# Side-chain replacements in a minibinder for a tRNA methyltransferase

The target is a bacterial tRNA (cytidine(34)-2'-O)-methyltransferase.

Target sequence: MSHIAQEKTLKIALYQPDIPQNLGAMMRLCACMGASLDIIEPCGFLWDARKIRQSAMDYYDKITITRHNSWNDFIDLYQGKHRIILMSTKTETPYADFKFQQDDILLAGRESAGVPENVHESVNNRICIPMKHGLRSLNIVNATSMILGEAIRQTEWTT

Starting minibinder: SDDEELYKFYARLIEELFKDYQELRKKYRKTGDPKVREAFLRAMRALIAILMEFNDLGFFLSFH

In silico complex, binder last:
Amino acid sequence: MSHIAQEKTLKIALYQPDIPQNLGAMMRLCACMGASLDIIEPCGFLWDARKIRQSAMDYYDKITITRHNSWNDFIDLYQGKHRIILMSTKTETPYADFKFQQDDILLAGRESAGVPENVHESVNNRICIPMKHGLRSLNIVNATSMILGEAIRQTEWTT
Amino acid sequence: SDDEELYKFYARLIEELFKDYQELRKKYRKTGDPKVREAFLRAMRALIAILMEFNDLGFFLSFH
Repeated sequence: MSHIAQEKTLKIALYQPDIPQNLGAMMRLCACMGASLDIIEPCGFLWDARKIRQSAMDYYDKITITRHNSWNDFIDLYQGKHRIILMSTKTETPYADFKFQQDDILLAGRESAGVPENVHESVNNRICIPMKHGLRSLNIVNATSMILGEAIRQTEWTT
Repeated sequence: SDDEELYKFYARLIEELFKDYQELRKKYRKTGDPKVREAFLRAMRALIAILMEFNDLGFFLSFH
């Protein structure tokens, strides 16, 4: 019989991350903000399980990290149980207009290539950060930080 | 080095802001007090801002 943690937490999911520094920064973000971190394999860099466990040990009491072998494994686990919300430049819904829930999953695409079209089309919720005047996009970790901050603002209190 | 001292400064600041944020989050969840909520949100915004600056510093130093 498996145990599932009963505490409702926001989740950050990384689709096939390809920059190790961004993984490290996402771990710090999640540890500080109380979110869990899901990794959707394969990564674009060599995943050294021993080094990842060593890094996670410093944050073990503060974050939960879950690896998924594929997009399909991730969807099979969470679809129907959690809303999956893609952070994308290919949508018009500003993140501040979106109504977050306590156990939502914020999905970040690959730094270099985002998510494949089939992933983009299979997700029911999409949000963006409005950018002024053709400015370059934010680093994905910084964009995630802003969106997570708003999600916490909306979900960390009773009305 | 100067870079090492700068990283240590930010790491220490993040730890201090994290403690404040966590204490205020717990107090807000326990009390629901609007004044505590304002303090919690201010601490959250400060922590996020420093985390973003630290991330940008890391990329700057790694590529220059």

All structures and changes in binding described here were predicted by a computer model, not measured experimentally.

## Trial 1: Tyr28→Ile and Arg29→Tyr

In the binder's first helix, Tyr28 lay against target Trp157, and Arg29 formed salt bridges with target Glu7 and Glu156. With both replaced, the model judged binding less likely than for the starting design, which served as the reference. The variant had no reliable pose. Losing the charge pairing may have hurt, but the two effects could not be separated.

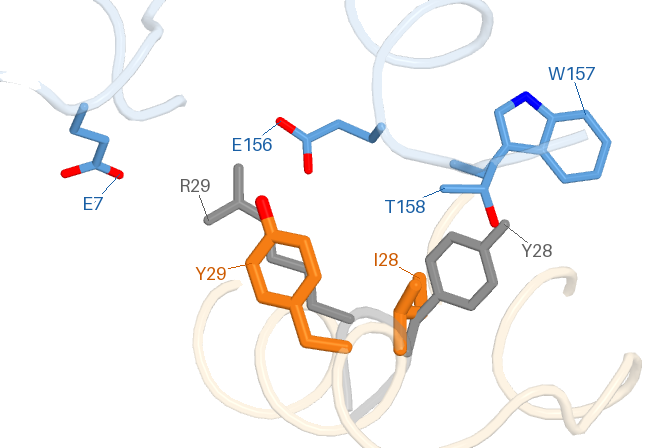
Tyr28→Ile and Arg29→Tyr overlaid on the reference pose near target Glu7, Glu156 and Trp157, with old side chains gray, new ones orange and target residues blue. The close-ups each come from a single predicted structure, whose polar contacts are dashed; the description keeps to bonds found in a majority of the models.

## Trial 2: Met44→Leu

Met44, in the binder's second helix, rested on target Gly149 and Ile152. Leucine lowered the predicted likelihood of binding and left the placement uncertain. Methionine's flexible, unbranched chain may have reached the surface exposed by the glycine more easily.

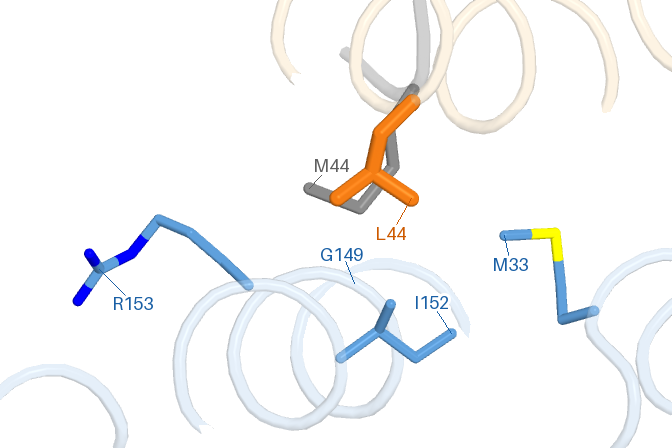
Met44→Leu beside target Met33, Gly149 and Ile152.

## Trial 3: Tyr21→Arg

Tyr21 of the first helix packed against target Met33. The arginine variant was less likely to bind, by the model, and no dependable complex emerged. A charged, flexible side chain was probably a poorer cover for methionine than an aromatic ring.

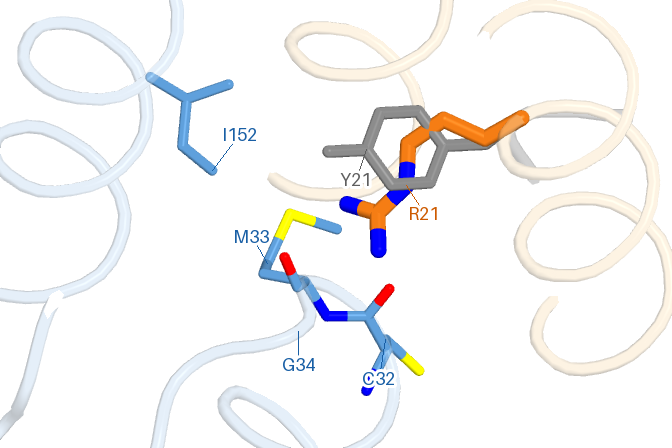
Tyr21→Arg overlaid on the reference pose near target Cys32 and Met33.

## Trial 4: Ile48→Val

From the second helix, Ile48 touched target Met33 and Ser145. Binding became less likely in the prediction, with no clear pose. Valine is one carbon smaller and may have left a gap in the packing.

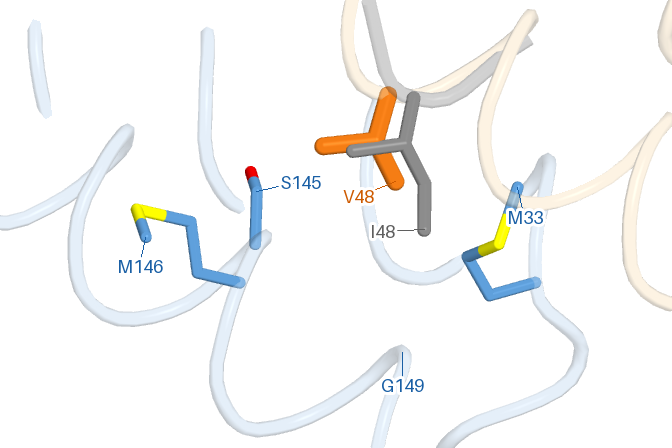
Ile48→Val overlaid on the reference pose near target Met33 and Ser145.

## Trial 5: Met44→Ala

This replacement cut the binder side chain lying over target Gly149 and Ile152 down to a methyl group. The model rated binding less likely and could not place the variant with confidence. Together with the leucine result, this suggested that the site needed methionine's reach as well as its nonpolar character.

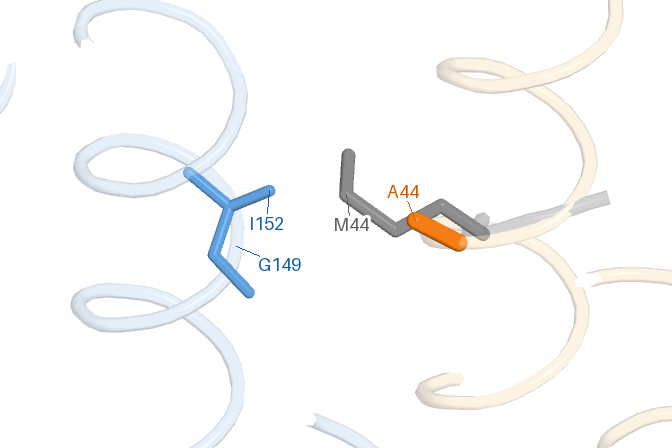
Met44→Ala overlaid on the reference pose near target Gly149 and Ile152.

## Trial 6: Arg37→Phe

Arg37, in the second helix, sat close to another positive charge, target Arg153. Phenylalanine made predicted binding less likely, and the pose became unreliable. Removing a possible repulsion might have been expected to help, so the starting contacts did not explain this result.

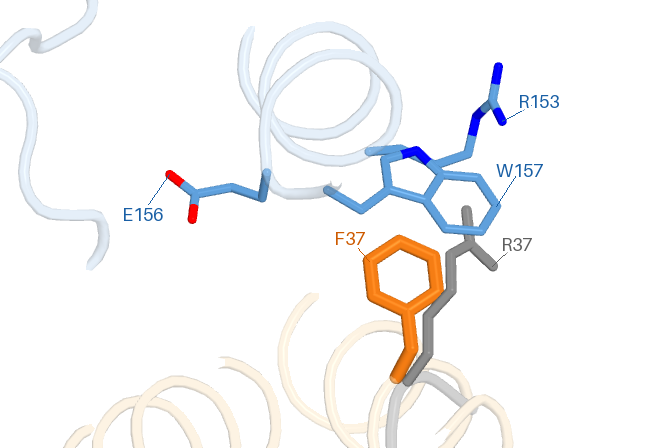
Arg37→Phe overlaid on the reference pose near target Arg153 and Glu156.

## Trial 7: Arg25→Glu

Arg25 of the first helix made a salt bridge with target Glu156. Reversing its charge gave a design that the model considered less likely to bind and could not dock convincingly. An attraction had presumably become a repulsion between acidic groups.

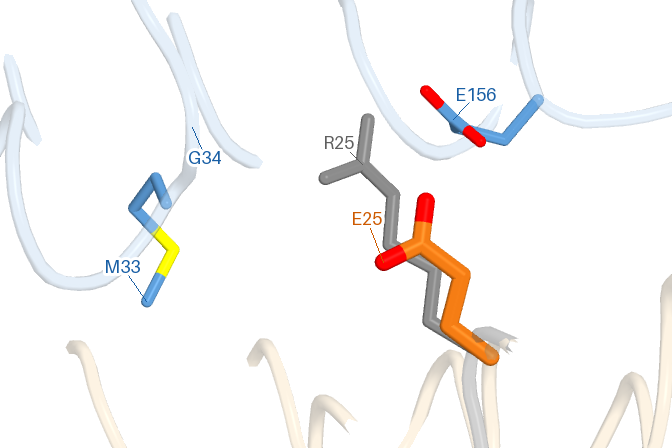
Arg25→Glu overlaid on the reference pose near target Glu156.

## Trial 8: Gln22→Thr, Met44→Leu and Leu51→Ile

In the first helix, Gln22 only grazed target Cys32. In the second, Leu51 packed on that cysteine and Met44 on target Gly149 and Ile152. The combination was predicted to be less likely to bind and had no settled pose. Met44→Leu had already been unfavorable alone, so little could be learned about the other two.

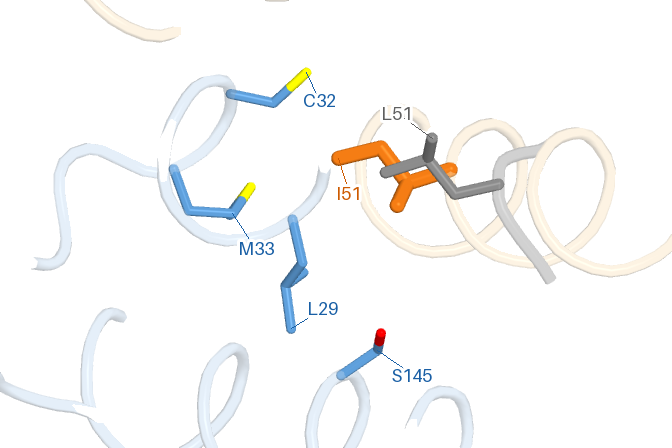
Leu51→Ile beside target Leu29, Cys32 and Met33.

## Trial 9: Leu47→Met

Leu47 of the second helix leaned on target Met33. The modelled chance of binding fell with methionine, and the arrangement of the chains was uncertain. Both side chains are nonpolar, so leucine's more compact shape may have been the better fit.

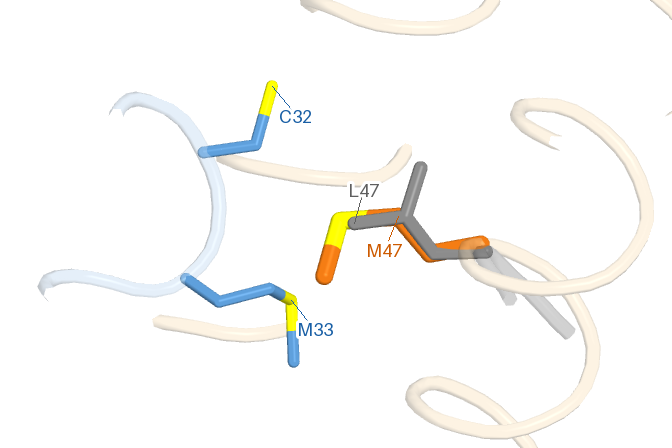
Leu47→Met beside target Cys32 and Met33.

## Trial 10: Phe18→Glu and Arg25→Phe

Along the first helix, Phe18 covered target Cys32 and Arg25 paired with target Glu156. By the model, this variant was less likely to bind, and it lacked a trustworthy pose. Either putting a charge beside the cysteine or removing the salt bridge could have been responsible.

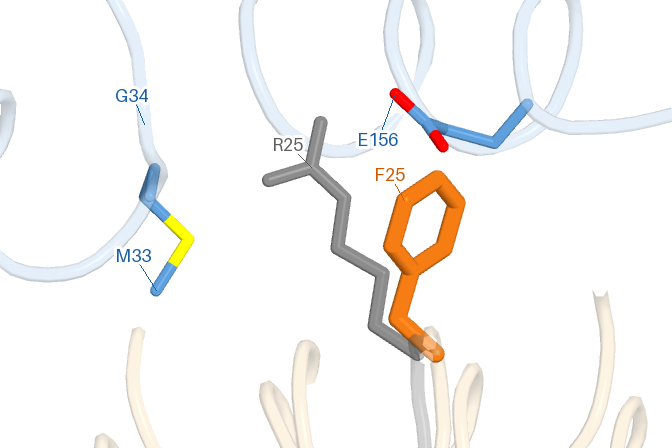
Arg25→Phe overlaid on the reference pose near target Gly34 and Glu156.

## Trial 11: Tyr28→Leu

Binder Tyr28, which lay against target Trp157, was replaced alone this time. The model found the variant more likely to bind, and it became the reference. Leu28 kept the tryptophan contact, while binder Phe40 gained packing on target Ile152. The smaller side chain may have let the helices settle more snugly. Unlike the isoleucine of trial 1, leucine favors helices and came with binder Arg29 intact.

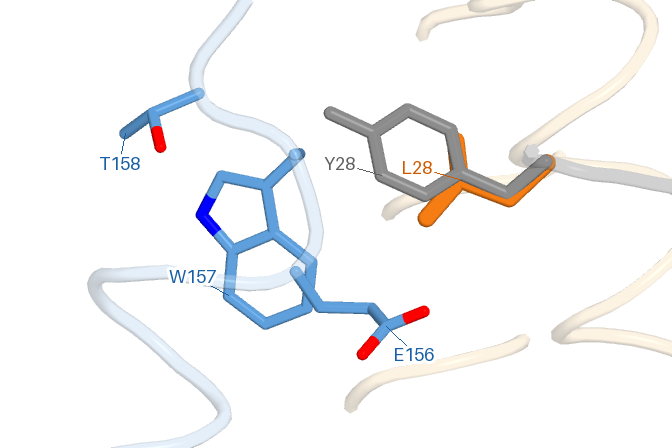
Tyr28→Leu beside target Glu156 and Trp157.

## Trial 12: Asp56→Ser

Asp56, late in the second helix, hydrogen-bonded to target Asn142. Serine left the design far less likely to bind than the new reference, according to the model, and no firm pose was found. In this setting, a shorter, uncharged side chain may have been too weak an anchor on its own.

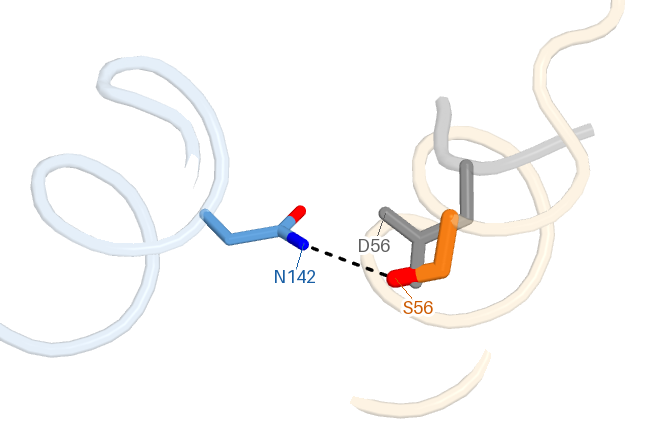
Asp56→Ser beside target Asn142.

## Trial 13: Phe18→Lys, Asp56→Ser and Phe59→Gln

In the reference, binder Phe18 packed on target Cys32 and Tyr59, and Asp56 bonded to target Asn142. Phe59, in the second helix, just brushed target Asn22 and Asn139. The predicted likelihood of binding dropped sharply, with no credible placement. Lysine may have been unwelcome on a largely nonpolar patch, although its effect was not isolated.

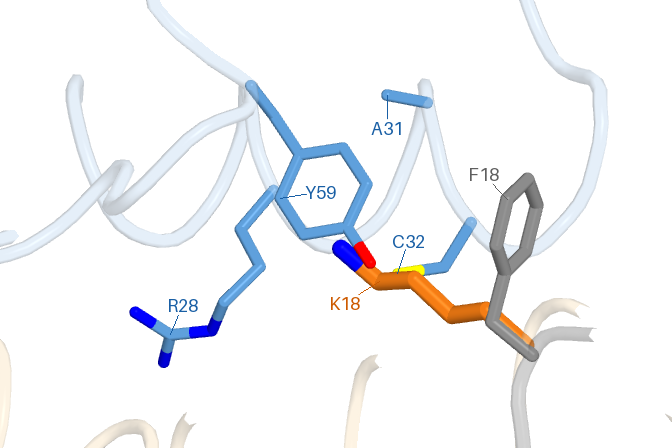
Phe18→Lys overlaid on the reference pose near target Arg28, Cys32 and Tyr59.

## Trial 14: Arg25→Asp, Phe54→Tyr and Asp56→Tyr

Binder Arg25 lay against target Glu156. In the second helix, Phe54 touched target Arg28 and Met57, and Asp56 bonded to target Asn142. The model deemed this variant much less likely to bind and left its pose unresolved. An acid facing the glutamate was a plausible cause, as in trial 7, but either tyrosine could also have crowded the interface.

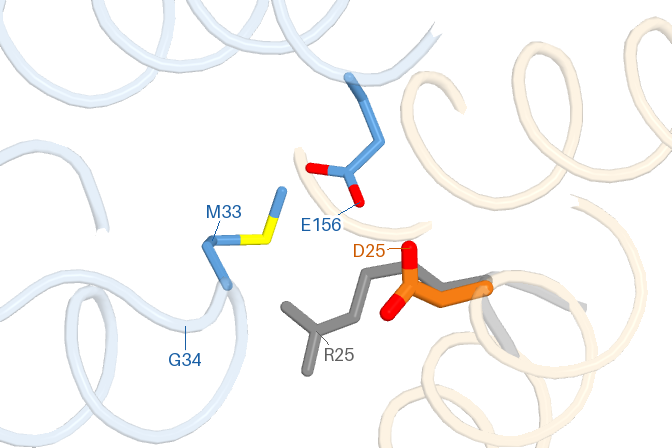
Arg25→Asp overlaid on the reference pose near target Glu156.

## Trial 15: Glu53→Ala, Asp56→Ser and Phe59→Gln

All three positions lay in the second helix. Glu53 had no lasting target contact, Asp56 bonded to target Asn142, and Phe59 skimmed target Asn22 and Asn139. Together, the replacements made binding far more likely by the model, and all were carried into the next reference.

Ser56 kept the bond to target Asn142, and Gln59 formed a hydrogen bond with target Asn22, plausibly because an amide suited these polar neighbors better than a ring. Ala53 still made no steady contact, though it may have stabilized the helix. Binder Phe18 lost its packing on target Tyr59.

Context mattered: Ser56 had been unfavorable alone, and the same Ser56 and Gln59 had fared poorly in a binder with Lys18 and Glu53. No single replacement could take the credit.

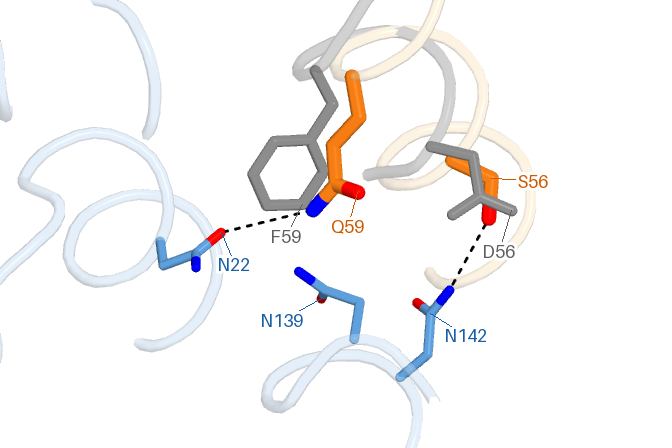
Phe59→Gln and Asp56→Ser beside target Asn22, Asn139 and Asn142.

## Trial 16: Tyr7→His, Glu15→Leu and Arg37→Gln

In the first helix, Tyr7 packed on target Met57 and Glu15 lightly touched target Tyr59. Binder Arg37 hydrogen-bonded to the backbone of target Arg153, despite their like charges. Predicted binding became far less likely, and the model offered no secure pose. Loss of that backbone bond would also fit trial 6, but the other two replacements may have contributed.

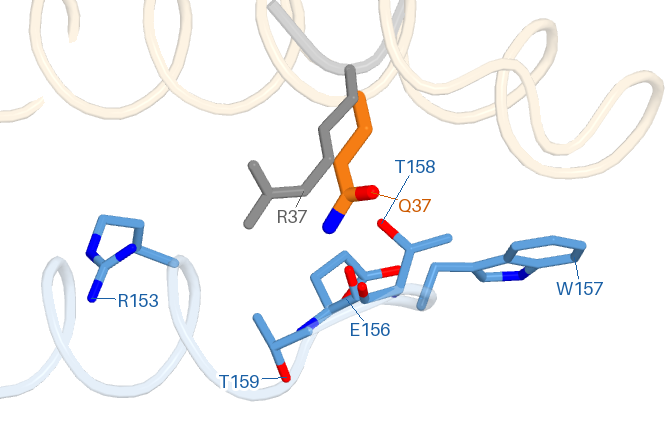
Arg37→Gln overlaid on the reference pose near target Arg153 and Glu156.

## Trial 17: Phe54→His

Binder Phe54 rested against target Arg28 and Met57. Histidine raised the modelled likelihood of binding and was kept in the reference. His54 retained the arginine contact but not the methionine one, and binder Glu15 came near the like-charged target Asp58. These shifts did not explain the gain, though a smaller, polar ring may have suited the arginine.

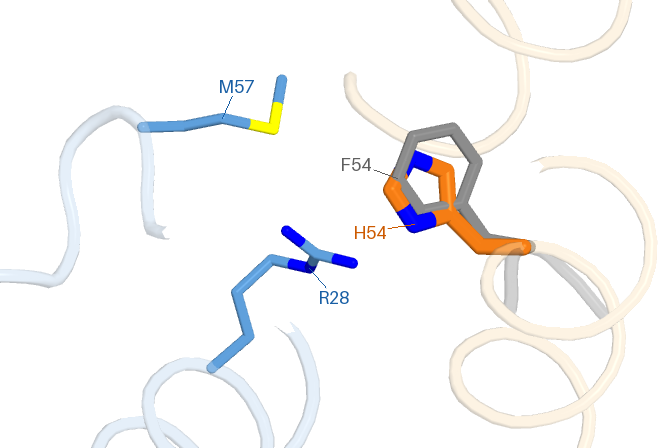
Phe54→His beside target Arg28 and Met57.

## Trial 18: Phe18→Ala and Asp33→Tyr

Binder Phe18 packed on target Cys32, while Asp33, in the loop between the helices, made no steady target contact. The double replacement was more likely to bind, by the model, and became the reference.

Ala18 still touched the cysteine, and binder Tyr33 had no persistent partner. Binder Ala11 gained a backbone hydrogen bond to target Arg28, and Ile14 packed on the same arginine. Binder Gln22 bonded to the backbone of target Ala31. Meanwhile, binder Leu47 lost contact with target Met33, and Leu51 with target Leu29. Alanine may have let the first helix approach more closely without adding a charge, as glutamate and lysine had, but neither replacement was tested alone.

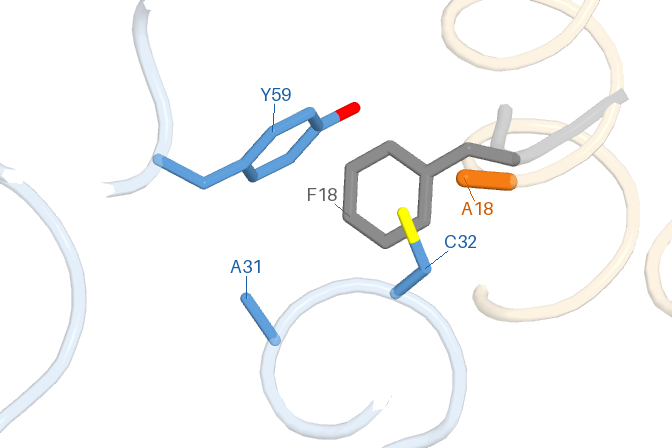
Phe18→Ala beside target Ala31, Cys32 and Tyr59.

## The final design

The best design overall came from trial 18 and carried Phe18→Ala, Tyr28→Leu, Asp33→Tyr, Glu53→Ala, Phe54→His, Asp56→Ser and Phe59→Gln. The model placed it confidently and rated it far more likely to bind than the starting design.

Final minibinder: SDDEELYKFYARLIEELAKDYQELRKKLRKTGYPKVREAFLRAMRALIAILMAHNSLGQFLSFH

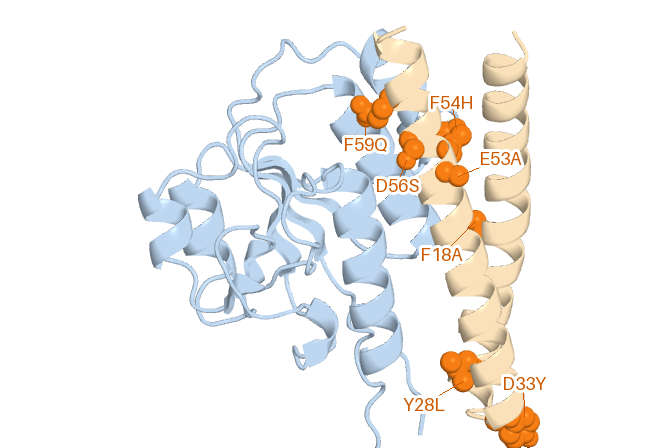
The final complex, with the target pale blue, the binder pale orange and side chains that differ from the start as orange spheres.

## What this target wants from a binder

The predictions favored a closely fitted, mostly nonpolar core over target Cys32, Met33, Ser145, Gly149 and Ile152. Binder Tyr21, Met44, Leu47 and Ile48 each did better than the alternatives tried, even conservative ones. Phe40, Leu51 and Met52 completed this surface but were not tested individually.

At one end, the model preferred positive charge facing target Glu156 and Glu7, supplied by binder Arg25 and, on less direct evidence, Arg29. Binder Arg37 was worth keeping despite the nearby target Arg153. At the other end, the favored design met target Asn22, Asn139 and Asn142 with neutral hydrogen-bonding side chains: binder Asn55, Ser56 and Gln59. Serine was favorable only alongside Ala53 and Gln59.

Smaller side chains were preferred at binder positions 28 (leucine) and 54 (histidine), and alanine at 18 was part of a favorable pair. The predictions argued against acids at binder position 25, against shortening or reshaping the core at 21, 44, 47 and 48, and, more tentatively, against charge at 18.